# Designing a nanobody against dihydrofolate reductase

The target is dihydrofolate reductase from Planctomycetota, an enzyme of folate metabolism.

Target sequence: MTRVSLIVAMGTSRVIGNEGEIPWNLPADLAYFKKITMGHPIVMGRKTYESIGRPLPGRRNIVLSRTQSLIPGVELFSSVKEVIEAFSEEEIFIIGGGQIYETFLSCVETIYLTEVAGDFQGDAFFPELDLEEWEEISRRDRFADEKNQHDCCFRVLKRISASI

Starting nanobody: QVQLQESGGGLVQPGGSLRLSCAASGDLSDVAQMGWYRQAPGHQRELVAVKFSGGRTNYTESVKGRFTISRDNARKMVYLQMNSLKPEDTAVYYCNAILFPYRGGEEKIYNYWGQGTQVTVSS

The site consists mostly of target loops, including Pro55 to Arg60 and Leu70 to Val74. A strand carrying Glu75, Leu76 and Phe77 offers backbone for hydrogen bonds, and helices supply the charged Lys34 and Glu82.

Numbering runs sequentially along each chain, not by an antibody scheme. All structures and binding outcomes here are computed predictions, not measurements. Each design modifies the incumbent, the best nanobody so far, and is compared with it.

## Design 1

Replacing asparagine 58 with tyrosine in CDR2 and glutamate 107 with phenylalanine in CDR3 gives a design that scores below the incumbent. In the starting complex, the binder's Asn58 rests against target Leu70 and hydrogen-bonds to the Leu76 backbone, while its Glu107 lies against target Pro57 and forms a salt bridge with Lys34. The variant has no reliable predicted pose. Trading polar groups for aromatic rings could disrupt either attachment.

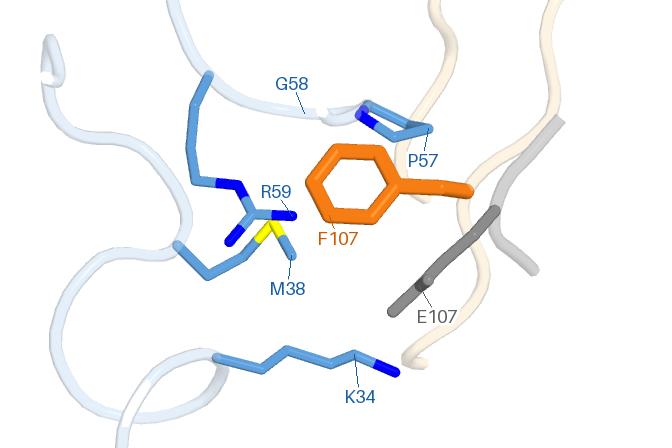
Glutamate 107 to phenylalanine, overlaid on the earlier pose near target Lys34 and Pro57, with the old side chain gray, the new one orange and target residues blue. Dashes in these pictures mark polar contacts in a single prediction; the text counts only contacts that most of the models share.

## Design 2

Changing phenylalanine 100 to threonine in CDR3 also scores below the incumbent. The ring covers target Pro55, Pro57 and Gly73, and without it the binder's placement becomes uncertain. Prolines offer nonpolar surfaces, which a short, partly polar threonine probably covers poorly.

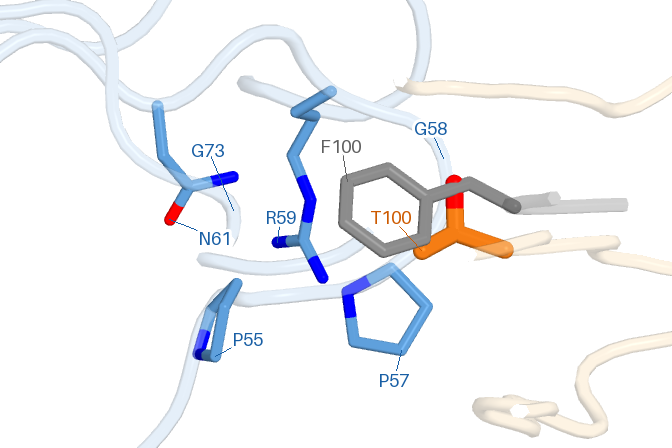
Phenylalanine 100 to threonine, with target Pro55, Pro57 and Gly73.

## Design 3

With lysine 108 to arginine and isoleucine 109 to lysine, both in CDR3, the design scores below the incumbent. Lys108 only grazes target Pro57, whereas Ile109 sits against it. No dependable pose emerges. Putting a charge at a hydrophobic contact is a plausible cause, though the two replacements cannot be separated.

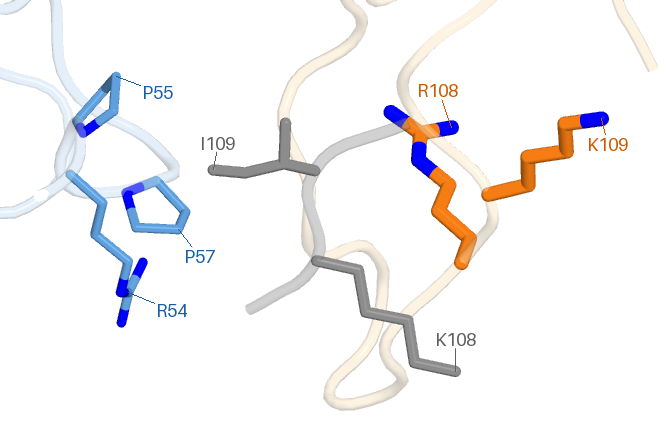
Lysine 108 to arginine and isoleucine 109 to lysine, overlaid on the earlier pose near target Arg54, Pro55 and Pro57.

## Design 4

Isoleucine 98 to leucine, in CDR3, scores above the incumbent and is carried forward. Ile98 presses against target Pro72, while Leu98 merely brushes Pro72 and Gly73, so the contacts do not explain the gain. Leucine branches farther from the backbone and may let the loop settle more comfortably.

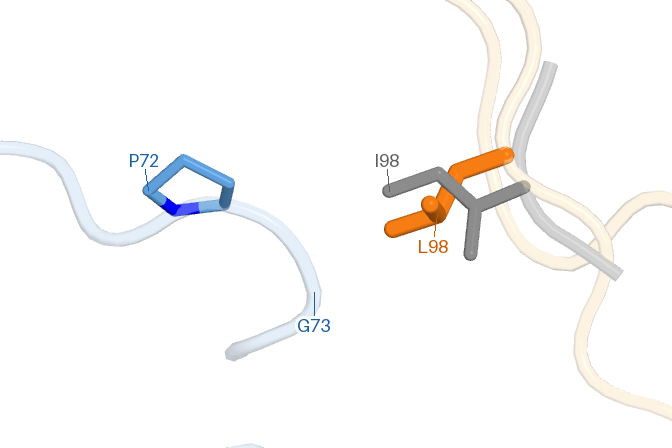
Isoleucine 98 to leucine, with target Pro72 and Gly73.

## Design 5

Tyrosine 102 to arginine, in CDR3, scores level with the incumbent, so tyrosine stays. Both side chains make only glancing contact with target Gly58. Tolerance of such different chemistry suggests that this position contributes little in this pose.

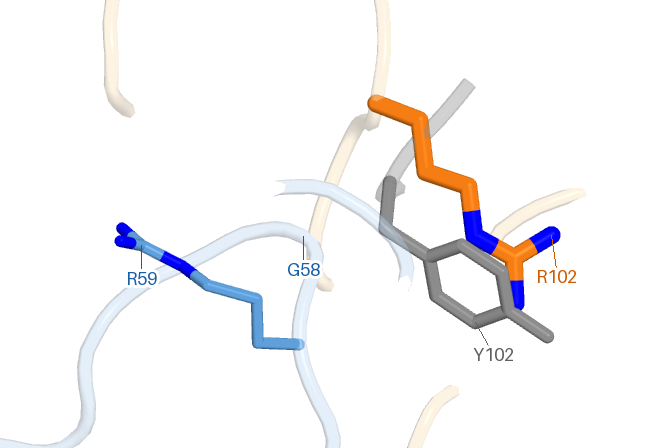
Tyrosine 102 to arginine, with target Gly58 and Arg59.

## Design 6

Combining leucine 98 to histidine with tyrosine 102 to serine yields a design that scores far below the incumbent. The old residues lie lightly against the target, Leu98 at Pro72 and Gly73 and Tyr102 at Gly58, yet the variant cannot be placed with confidence. Since position 102 tolerates arginine, suspicion leans toward the polar histidine ring beside target Pro72, but neither replacement is tested alone.

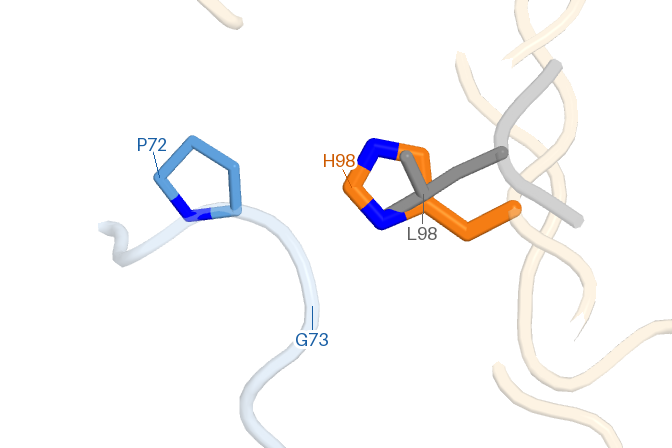
Leucine 98 to histidine, with target Pro72 and Gly73.

## Design 7

Asparagine 58 to histidine scores far below the incumbent. The binder's Asn58 hydrogen-bonds to the backbone of target Leu76, and with histidine the predicted pose is unreliable. Histidine can form hydrogen bonds too, but a rigid ring may not fit this spot, a reading consistent with the tyrosine in design 1.

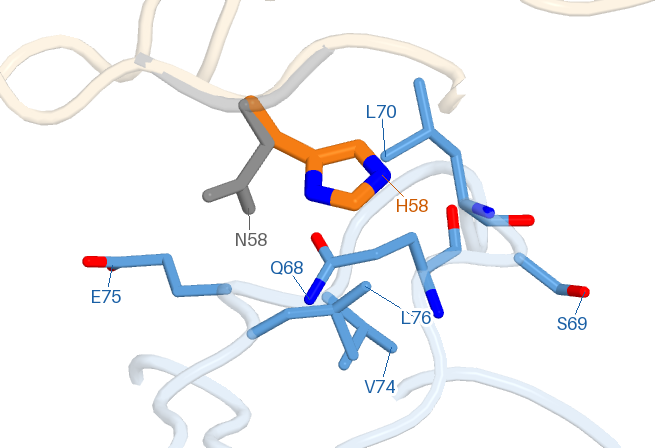
Asparagine 58 to histidine, overlaid on the earlier pose near target Leu70, Glu75 and Leu76.

## Design 8

When CDR2 takes phenylalanine 52 to lysine, the design scores far below the incumbent. Phe52 lies across target Gly73, Val74 and Glu75, and the lysine variant finds no convincing pose. Lysine might in principle pair with Glu75, but that prospect apparently cannot compensate for losing a flat, nonpolar face.

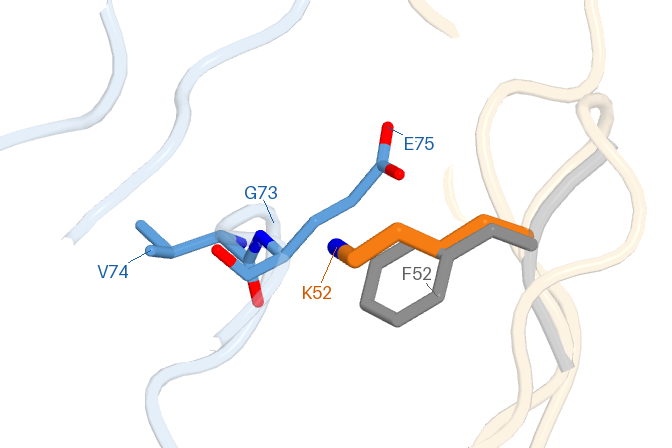
Phenylalanine 52 to lysine, overlaid on the earlier pose near target Gly73, Val74 and Glu75.

## Design 9

Phenylalanine 52 to tryptophan likewise scores far below the incumbent. Aromatic character survives, yet the contact with target Gly73 to Glu75 gives way to an uncertain placement. The double ring is probably too bulky for the space.

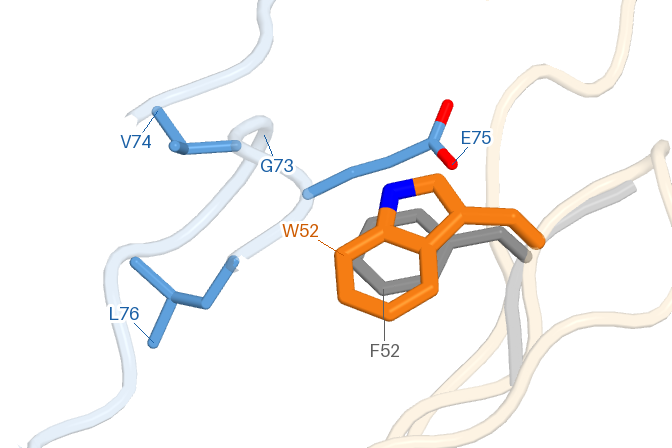
Phenylalanine 52 to tryptophan, with target Gly73, Val74, Glu75 and Leu76.

## Design 10

The replacement of phenylalanine 52 with glutamine scores far below the incumbent. Again the model cannot settle on a pose. Glutamine is neither charged nor oversized, which suggests that the phenyl ring itself matters against target Val74 and its neighbors.

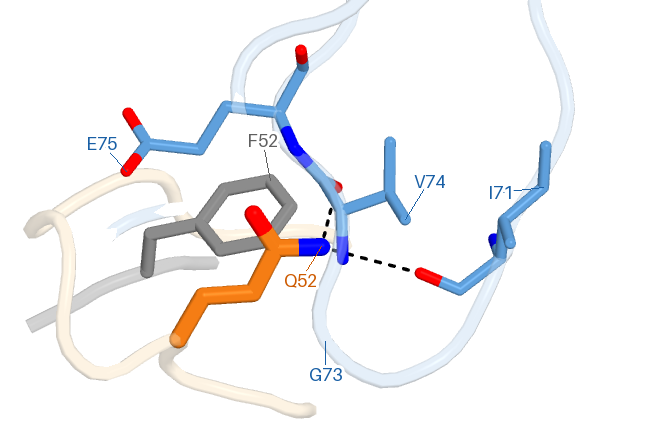
Phenylalanine 52 to glutamine, with target Gly73, Val74 and Glu75.

## Design 11

Asparagine 58 to glutamine scores above the incumbent and takes its place. The binder's Gln58 keeps the hydrogen bond to the target Leu76 backbone and also nestles against that residue, although the binder's Thr60 loses contact with target Leu70. One extra methylene seems to add packing while preserving a flexible amide, which neither histidine nor tyrosine offers.

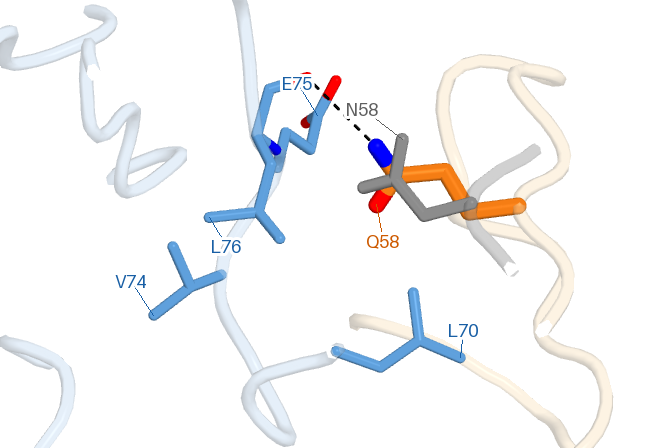
Asparagine 58 to glutamine, with target Leu70, Glu75 and Leu76.

## Design 12

Glutamine 33 to isoleucine in CDR1, together with leucine 98 to threonine, scores far below the incumbent. Gln33 hydrogen-bonds to the backbone of target Gly73, whereas the nonpolar Ile33 can only lean against it. Thr98 gives up leucine's light contact with target Pro72 and Gly73, and the binder's Ile109 shifts from target Arg54 to Pro57. The missing hydrogen bond is a plausible cost, but either replacement could be responsible.

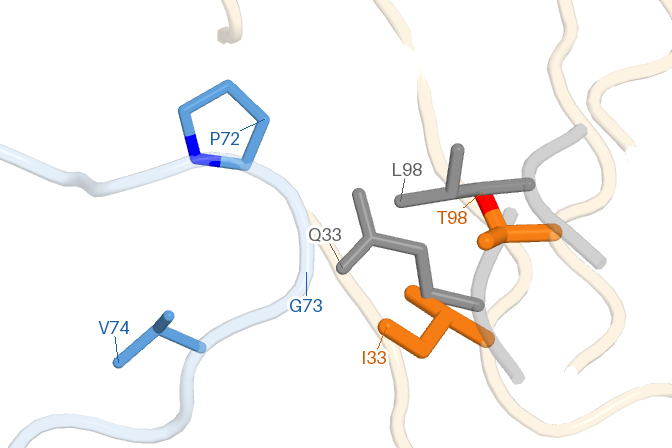
Glutamine 33 to isoleucine and leucine 98 to threonine, with target Pro72, Gly73 and Val74.

## Design 13

A design with glycine 54 to glutamine in CDR2 and tyrosine 102 to proline scores above the incumbent, and both replacements carry forward. The binder's Gly54 hardly reaches target Arg60, but Gln54 lies against it and hydrogen-bonds to target Glu75. Tyr102 meets target Met38 in the outgoing incumbent, while Pro102 has no lasting contact. The binder's Ile109 also leaves target Arg54. The new contacts point toward glutamine as the source of the gain, though this pair alone cannot establish that.

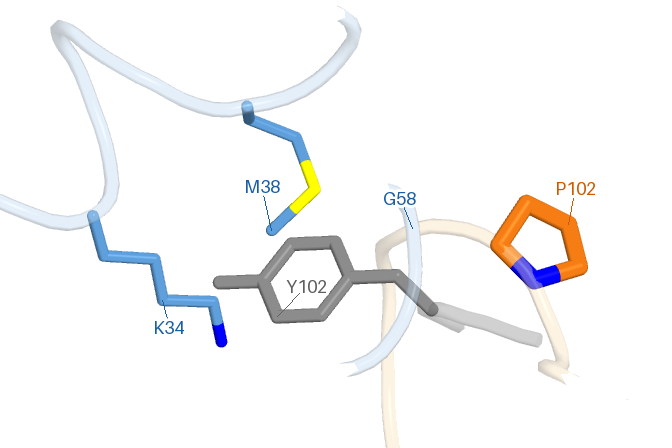
Tyrosine 102 to proline, with target Lys34, Met38 and Gly58.

## Design 14

Phenylalanine 100 to leucine with arginine 103 to aspartate, both in CDR3, scores about even with the incumbent and is not kept. Leu100 retains target Pro55, loses Pro57 and Gly73, and gains a backbone-to-backbone hydrogen bond with target Gly58. Arg103 skims target Met38 and Asp103 skims Lys34, while the binder's Ile109 regains target Arg54. Gains and losses may cancel, and leucine perhaps supplies the nonpolar bulk that threonine lacks at position 100.

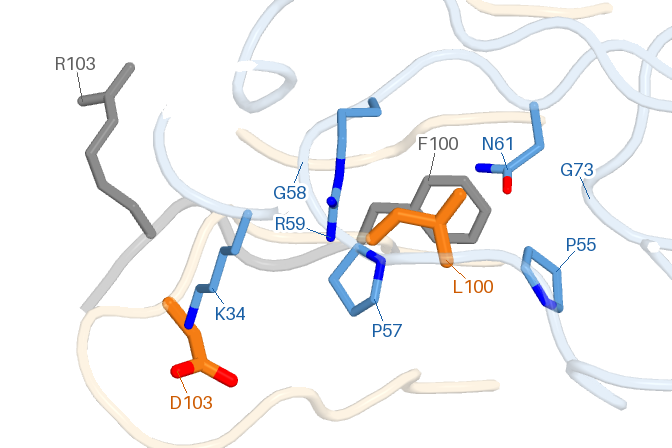
Phenylalanine 100 to leucine and arginine 103 to aspartate, with target Lys34, Pro55, Pro57 and Gly58.

## Design 15

Pairing phenylalanine 52 to arginine with isoleucine 109 to valine, the next design scores far below the incumbent. Phe52 covers target Val74 and Glu75, and Ile109 now meets target Pro55. The variant has no trustworthy pose. Earlier results make the loss of Phe52 the likelier cause, although the shorter valine may contribute.

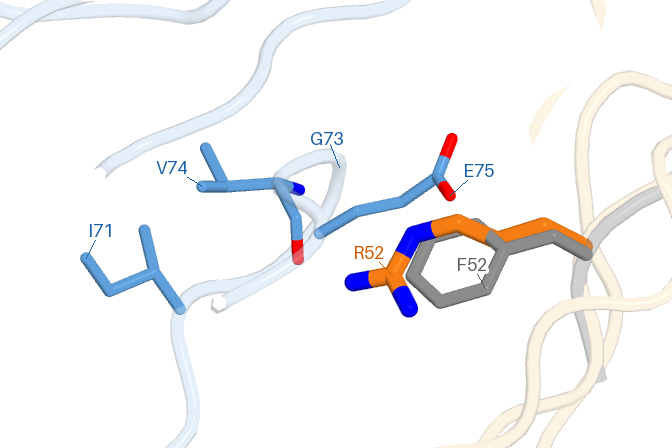
Phenylalanine 52 to arginine, overlaid on the earlier pose near target Gly73, Val74 and Glu75.

## Design 16

Reverting glutamine 54 to glycine scores below the incumbent. The hydrogen bond to target Glu75 disappears, and contact with target Arg60 becomes marginal. Because Pro102 remains, this design isolates the glutamine and supports its contribution in design 13. Its long, neutral side chain seems well suited to reaching two oppositely charged neighbors.

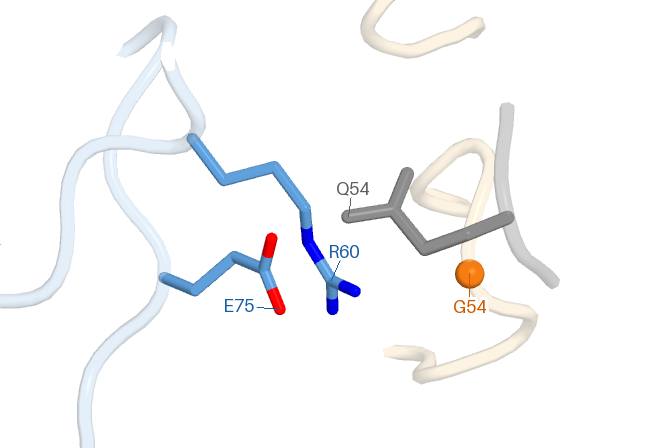
Glutamine 54 to glycine, with target Arg60 and Glu75.

## Design 17

With phenylalanine 52 changed to leucine, the design scores far below the incumbent. Leu52 still meets target Glu75 but loses Val74. Hydrophobicity alone therefore seems insufficient, and the position appears to need the size and flatness of a phenyl ring.

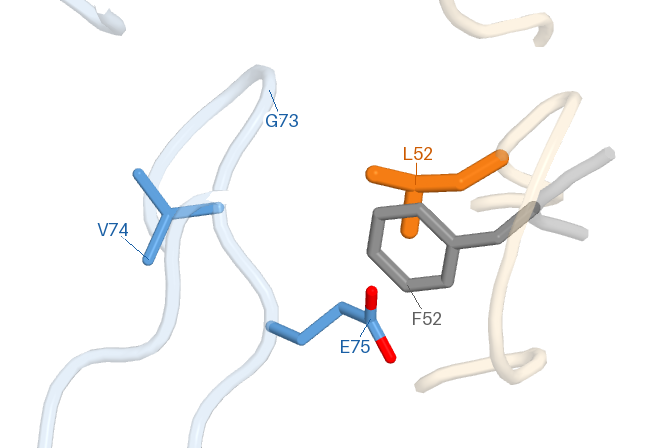
Phenylalanine 52 to leucine, with target Gly73, Val74 and Glu75.

## Design 18

Proline 101 to glycine, in CDR3, scores much the same as the incumbent, which stays. Pro101 only brushes target Pro57 and Gly58, and Gly101 makes no persistent contact. The binder's Phe100 also loses target Gly73. Neither these contacts nor proline's rigidity appears essential.

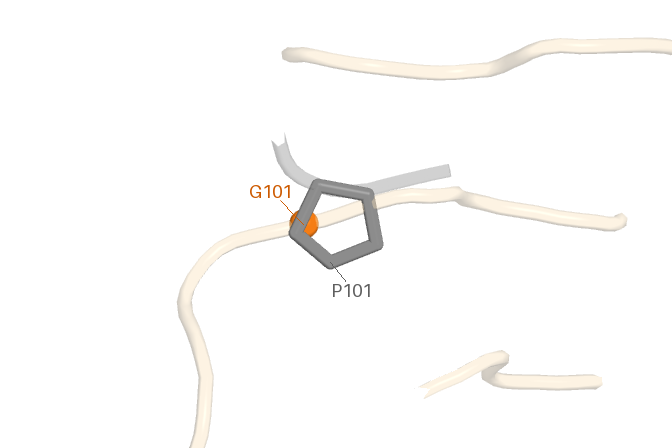
Proline 101 to glycine, with no target residue close enough to be drawn.

## The best design

Design 13 is the best overall. It scores far above the starting nanobody and has a confidently predicted interface. It carries isoleucine 98 to leucine, asparagine 58 to glutamine, glycine 54 to glutamine and tyrosine 102 to proline.

Final sequence: QVQLQESGGGLVQPGGSLRLSCAASGDLSDVAQMGWYRQAPGHQRELVAVKFSQGRTQYTESVKGRFTISRDNARKMVYLQMNSLKPEDTAVYYCNALLFPPRGGEEKIYNYWGQGTQVTVSS

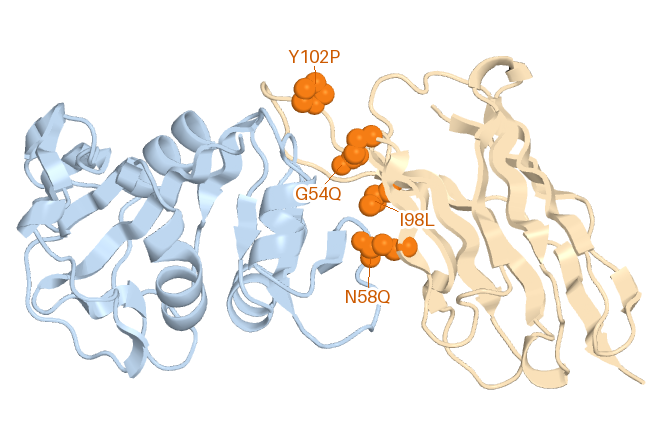
The whole final complex, with the target pale blue, the binder pale orange and side chains that differ from the start as orange spheres.

## What this target wants from a binder

The predictions favor a CDR2 that combines one closely fitted ring with flexible amides. The binder's Phe52 covers target Val74 and Glu75, its Gln54 reaches target Arg60 and Glu75, and its Gln58 bonds to the target Leu76 backbone. The binder's Arg56, never varied, adds salt bridges to target Glu75 and Glu82. Framework residues Leu47 and Thr60, also untested, meet target Leu70.

Around the target's prolines, the predictions favor nonpolar side chains: leucine at binder position 98, phenylalanine or possibly leucine at 100, and isoleucine at 109. Gln33 and Glu107 are worth keeping for their bonds to target Gly73 and Lys34, respectively, although both are changed only in pairs. Binder positions 101 and 102, and perhaps 103, look more permissive.

For predicted binding, the main things to avoid are replacing Phe52, putting a ring at binder position 58, removing the side chain at 54, and introducing polar or charged residues at 98, 100 or 109, though the evidence against those at 98 and 109 comes only from paired replacements.